# Shaping a nanobody against an acyl-CoA thioesterase

The target is an acyl-CoA thioesterase from Bacteroidota, possibly a single domain of it. Its site for the nanobody combines a helical face, a neighboring strand and a bit of loop.

Target sequence: MVPSYANFGDKVHGGVILSIMDKVAYATAVKHCEGYVVTVGVDGVEFHEPVEIGNLLTLKSRVNYVGKTSMIIGIRAESTDIKTGKITHTNTAYFTMTMKPSESPTEVPGLILRNEEDIRRFAEGKYMKQLGSEKRKMLKGSMEDKSQEELRQMIAGERMQLG

Starting nanobody: EVQLLESGGGLVQPGGSLRLSCAASGRTFNFIWMAWFRQAPGKERELVSEIFSSGSTNYADSVKGRFTISRDNSKNTLYLQMNSLKPEDTAVYYCNALDDTSGGIVSYWGQGTLVTVSS

Predicted structure:
Amino acid sequence: MVPSYANFGDKVHGGVILSIMDKVAYATAVKHCEGYVVTVGVDGVEFHEPVEIGNLLTLKSRVNYVGKTSMIIGIRAESTDIKTGKITHTNTAYFTMTMKPSESPTEVPGLILRNEEDIRRFAEGKYMKQLGSEKRKMLKGSMEDKSQEELRQMIAGERMQLG
Amino acid sequence: EVQLLESGGGLVQPGGSLRLSCAASGRTFNFIWMAWFRQAPGKERELVSEIFSSGSTNYADSVKGRFTISRDNSKNTLYLQMNSLKPEDTAVYYCNALDDTSGGIVSYWGQGTLVTVSS
């Protein structure tokens, strides 16, 4: 961002950056699959370096992994200090996008992997998809079957009080 | 260097209208997405309206039916027609655009234009 005055000394709010990354993920996914897509999940959203107001934000995106109807879009966010040209890696996030059904049965086009990094990113994406699905199943299923007494035992000694 | 410049803000009475413009200067751009955000005093910046290169648009519930976003690709300009303005619309309005470049997608912000709705 290159504001003249209002934003000096402040940081760009992470929610705004995340919303912009989602638009990039959407555009990247549509470019690959030519279909209607929606965001299912986001992983790796940790802002290790702040984005200074007045810095230029660049988002480098790629399709890391494709399944039958899903894609994982990796987005690297970089902040450039306009005065010095210094580039800082602020965050990398992974957006799971799903192509919605259309009247034509269409699968997400496959990927061509050209180097070792492409292969690594694909393998990581496969694991992310598997872990996300398993986490959701384990958490939901495990909690639905638990009695109040079991739940209370699970949180015994934690930083809370029962009211 | 790319710059976005908002204009059209000002003081208006409730029920009035304003038209905001955001002109992009510099080279021809492949804007895949453009939007208006606003930030009222003491509040977080919020999305008001967006338009995709396809022409598809979306609006925040608080402005739907009153605001209209549009773009003129021949002039590299984004517009926000604001009708039936309310005191709650008082904010600095910011233009945001995503440019699809060979080096990545670059986010640009304007400096903002103040809209005050007051009797």

Numbering is sequential along each chain, not by an antibody scheme, and residues are the nanobody's unless called the target's. All structures and effects on binding here are computed, based on how a structure prediction model judges the interface, and none is measured.

At the start, I105 and S107 in CDR3 form backbone hydrogen bonds with target L59 and L57, while E50 and D100 form salt bridges with target K23 and K31. Each trial modifies the current lead, the best design so far, and is compared with it.

## Trial 1

Should we worry that D100N+G104L+Y108H might wreck binding? Yes, binding is predicted to worsen greatly.

N100 lacks the charge that pairs with target K31, L104 adds bulk beside the target strand, and H108 replaces a ring resting on target L56. The variant has no reliable placement, and any of the three could be responsible.

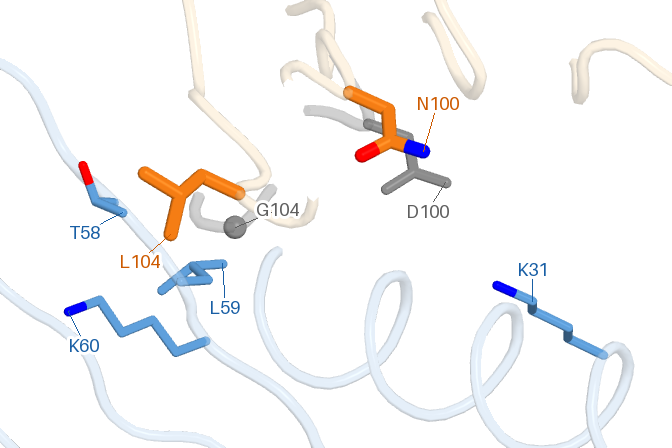
G104L and D100N near target K31 and T58 to K60, with old side chains gray, new ones orange and target residues blue. Only one of the repeated predictions is pictured each time, with dashes for its possible hydrogen bonds; the discussion ignores those that don't recur across predictions.

## Trial 2

Weaker or stronger: the nanobody with W33Y+S107R? Much weaker, by prediction.

In the current lead, W33 of CDR1 lies against target K23, and S107 against target L57. A smaller ring may cover the lysine poorly, or arginine may not suit a nonpolar neighbor, but no dependable pose emerges to tell us.

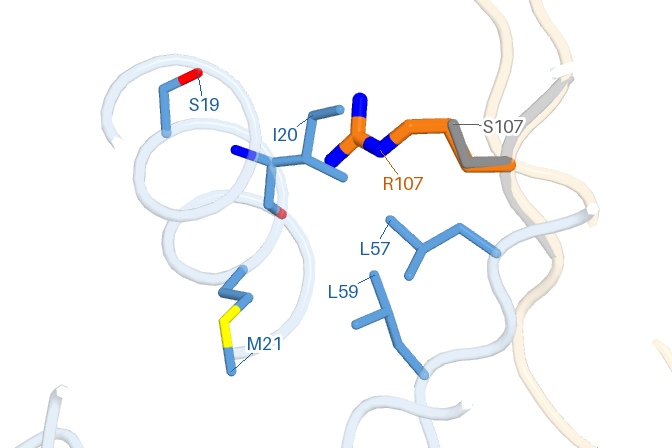
S107R, laid onto the earlier pose, near target I20, L57 and L59.

## Trial 3

Would D100A+I105V+S107E make binding worse or better? Far worse, the model predicts.

Alanine cannot keep the salt bridge to target K31, valine offers target V24 less surface, and glutamate brings charge beside target L57. Each is a plausible cost, though the new contacts are uncertain.

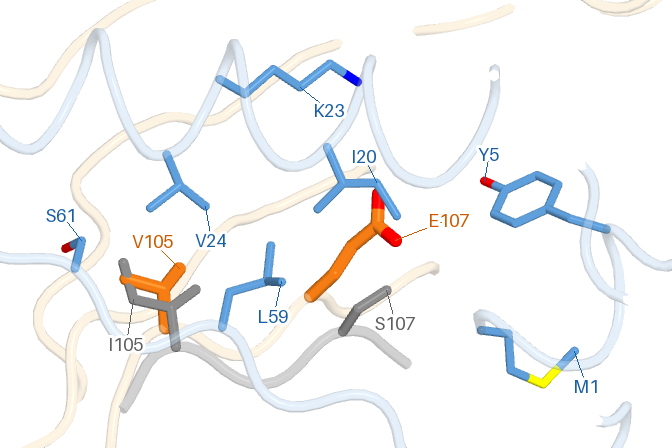
I105V and S107E, with target residues including I20, V24 and L59.

## Trial 4

Is F29V+G103D+I105F worth making? Probably, yes: a gain in binding is predicted, and this becomes the current lead.

F105 keeps the contact with target V24 and the backbone bond to target L59, and also reaches target A27. The pose shifts, bringing L98 onto target V24 and moving F52 from target Y26 to K23. Since V29 has no steady contact and D103 only grazes the strand, the larger ring filling space against the helix is the likeliest explanation.

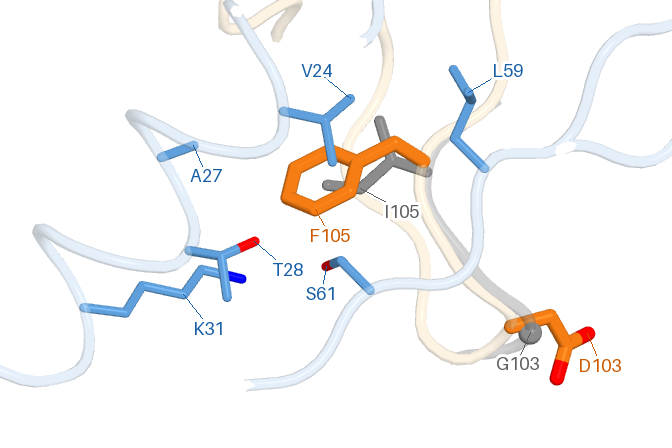
I105F and G103D, with target V24, A27, T28 and L59.

## Trial 5

Is there reason to fear N30S+S102P+F105I? Yes, binding is expected to fall, so the current lead stays.

Returning to isoleucine keeps the backbone bond but gives up target A27. Positions 30 and 102 make no steady contact before or after, which points toward the missing ring.

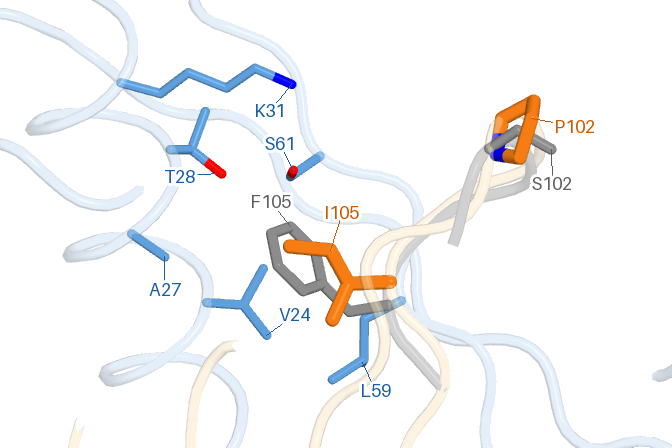
F105I and S102P, with target V24, A27 and L59.

## Trial 6

Does F31I+S102P+S107N leave the nanobody weaker or stronger? Stronger, as modelled, and all three substitutions carry forward.

N107 retains serine's packing and backbone bond with target L57 and extends to target I20, which W33 now touches too. Fuller coverage of that helix residue may explain the gain. I31 and P102 have no steady contacts, although proline could help by stiffening CDR3.

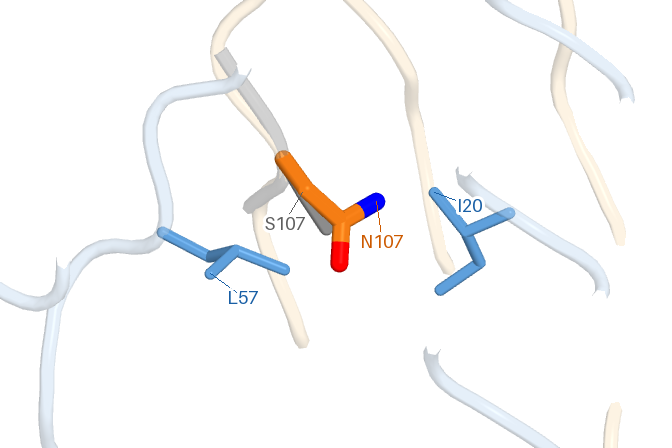
S107N beside target I20 and L57.

## Trial 7

Suppose we make F52Y+D103A+N107L: worse or better? Neither; predicted binding is about the same, and the current lead is kept.

Y52 hydrogen-bonds to target K23 where phenylalanine packed, and A103 still only brushes the strand. L107 reproduces asparagine's contacts with target I20 and L57, suggesting that reach matters more here than polarity. Elsewhere, L98 gains target I20 while W109 loses target V16.

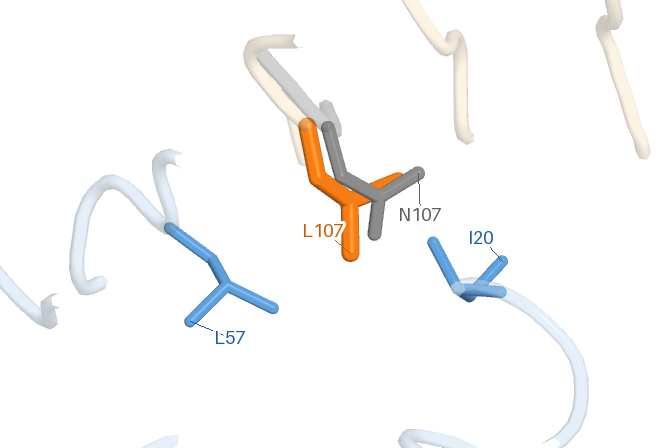
N107L beside target I20 and L57.

## Trial 8

Would I31F+F105T+N107P pay off? Probably not; binding is predicted to fall sharply.

No convincing pose remains. Proline lacks a backbone NH and may disrupt pairing with target L57, while threonine is a small, polar substitute for the ring on target V24 and A27. Position 31, without steady contact in the current lead, seems a less likely cause.

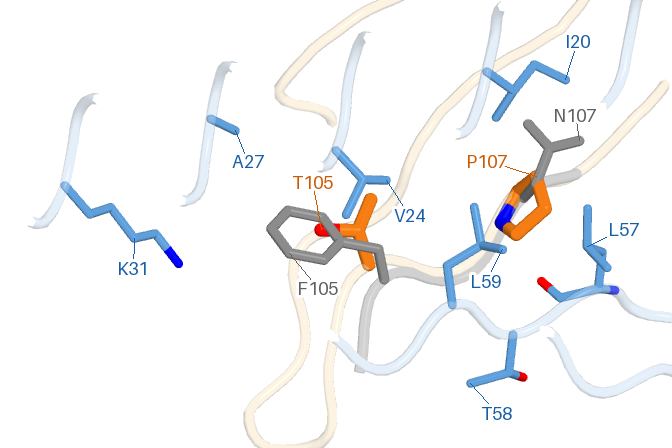
F105T and N107P, laid onto the earlier pose, near target I20, V24, A27 and L57.

## Trial 9

Should F52L+L98F+F105Y make us nervous? Yes, a large loss of binding is predicted.

L98 and F105 both lean on target V24, so enlarging one and adding a hydroxyl to the other may crowd a nonpolar patch. F52L also removes a ring from target K23. With no trustworthy pose, these remain guesses.

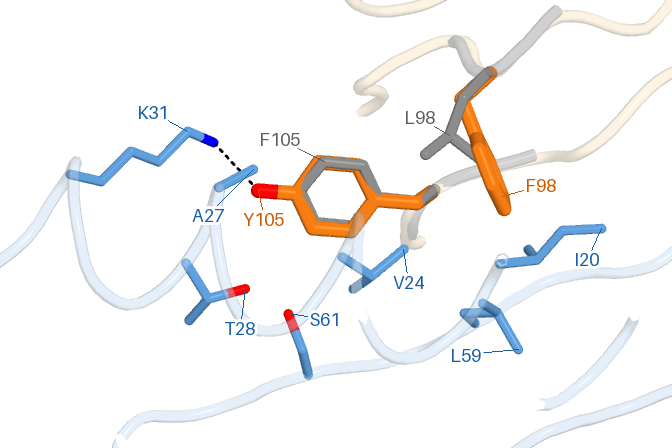
F105Y and L98F, with target I20, V24, A27 and L59.

## Trial 10

Weaker or stronger with D100N+F105V+N107G? Far weaker in the prediction, with no settled placement.

The variant gives up the charge facing target K31, the ring reaching target A27 and the side chain touching target I20. Glycine may also loosen the backbone paired with target L57. These costs cannot be separated.

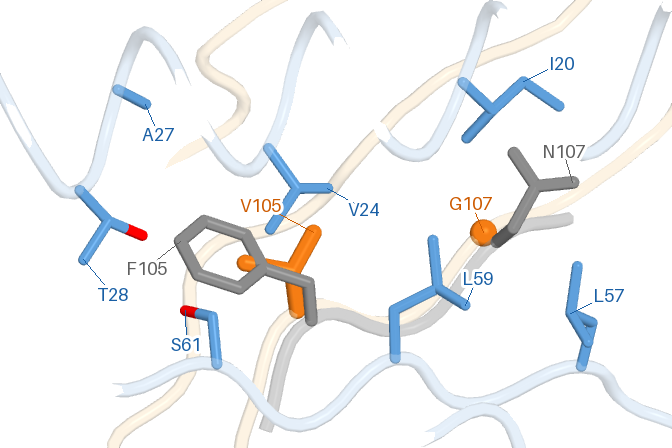
F105V and N107G, with target I20, V24, A27 and L57.

## Trial 11

Would the nanobody bind worse or better with L98F+G104E+V106L? Much worse, as computed.

All three residues grow: L98 against target V24, G104 beside target T58 and L59, and V106 on target L56. Crowding is a reasonable inference, and leucine also favors strand geometry less than valine, but the model cannot place this variant reliably.

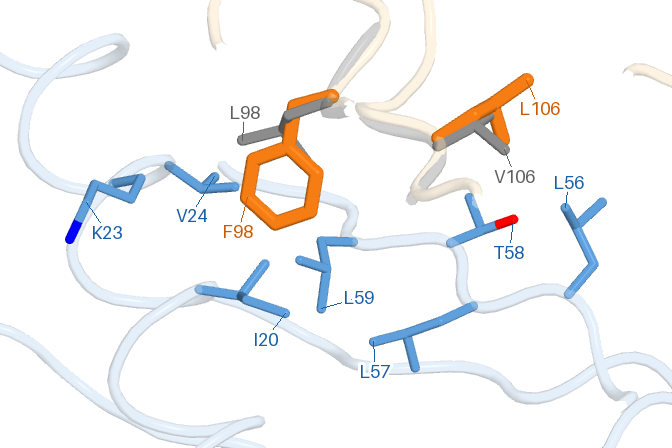
L98F and V106L, laid onto the earlier pose, near target I20, V24 and L56.

## Trial 12

Is I32P+L98E worth a try? Probably not; a steep drop in binding is expected.

Glutamate would put a charge where leucine meets the nonpolar target V24. I32 only skims target A27, but proline could distort CDR1 next to W33. The resulting pose is too uncertain to distinguish these effects.

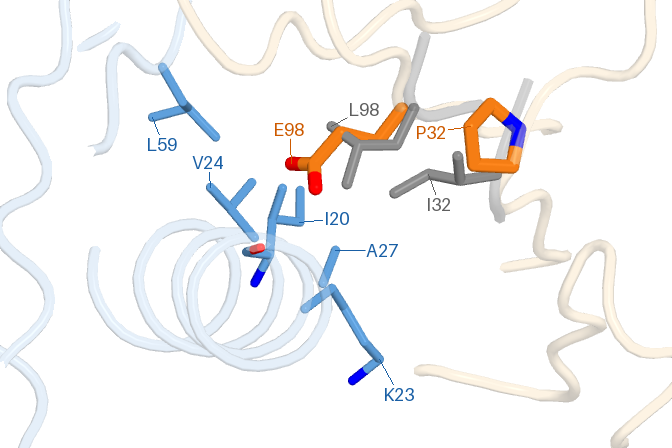
L98E and I32P, laid onto the earlier pose, near target I20, V24 and A27.

## Trial 13

Need we worry about N96I+G104D+N107S? Yes, predicted binding is far worse.

The nanobody adopts a different pose. Positions 96 and 107 leave the neighborhood of target I20 for target P101, and D104 hydrogen-bonds to target K68, T69 and S70. New bonds need not mean progress: the move may instead reflect a poorer fit at the original site.

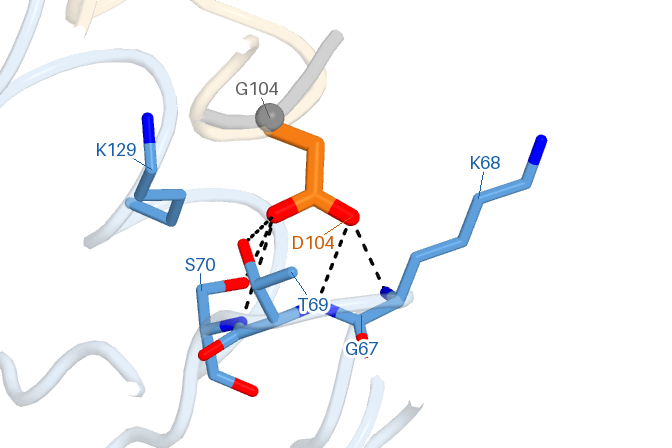
G104D near target G67, K68, T69 and S70, with the old binder laid onto the new pose.

## Trial 14

Is the nanobody weaker or stronger with P102S+F105I+N107S? Weaker, the model predicts.

Both backbone bonds survive, but position 105 loses target A27 and position 107 loses target I20. W33 also leaves target I20, while F52 and L98 return to their starting partners. Side-chain packing thus seems to add something beyond backbone pairing.

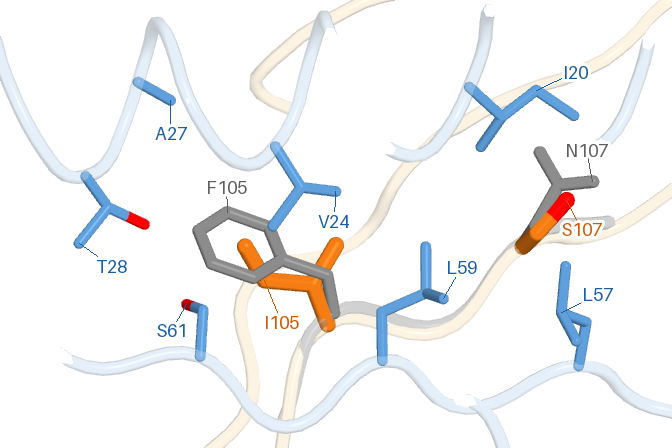
F105I and N107S, with target I20, V24, A27 and L57.

## Trial 15

Would E50D+D103G make binding worse or better? Better, by prediction, and this becomes the current lead.

The shorter D50 in CDR2 keeps the salt bridge to target K23, and G103 grazes target T58 and K60 as aspartate did. F52 adds target Y26 and L98 adds target I20, which W33 loses. The nanobody may sit more snugly, but neither substitution can be credited alone.

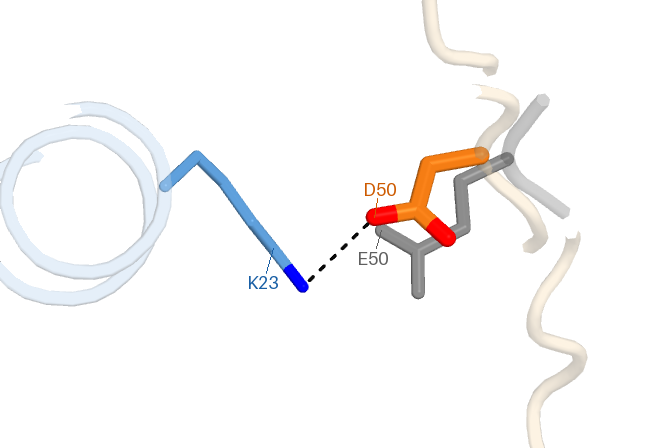
E50D beside target K23.

## What this target wants

The best design comes from trial 15 and carries F29V+F31I+E50D+S102P+I105F+S107N. It is predicted to bind far better than the start, with a confidently modelled interface.

Final nanobody: EVQLLESGGGLVQPGGSLRLSCAASGRTVNIIWMAWFRQAPGKERELVSDIFSSGSTNYADSVKGRFTISRDNSKNTLYLQMNSLKPEDTAVYYCNALDDTPGGFVNYWGQGTLVTVSS

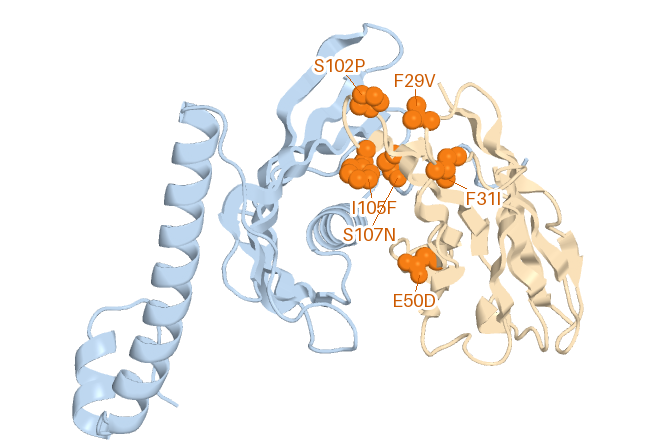
The whole final complex, with the target pale blue, the binder pale orange and side chains that differ from the start as orange spheres.

The predictions favor a CDR3 that pairs its backbone with target L57 and L59 while covering the helix with side chains. That means phenylalanine at 105 against target V24 and A27, leucine at 98 against target I20 and V24, and a medium, uncharged residue at 107, asparagine or perhaps leucine. V106 and Y108 cover target L56.

Around this core, the favored design keeps acids at 50 and 100 for target K23 and K31, with aromatic W33 on target K23 and F52 on target K23 and Y26. Framework residues F37, E44 and W109 touch target I20, H13 and V16, respectively, though no trial varies them.

The predictions disfavor variants that shrink 105 or make it polar, put a ring or charge at 98, replace G104, neutralize D100, or place a charge, proline or glycine at 107. Each of these substitutions comes alongside others, so treat them as cautions rather than isolated effects.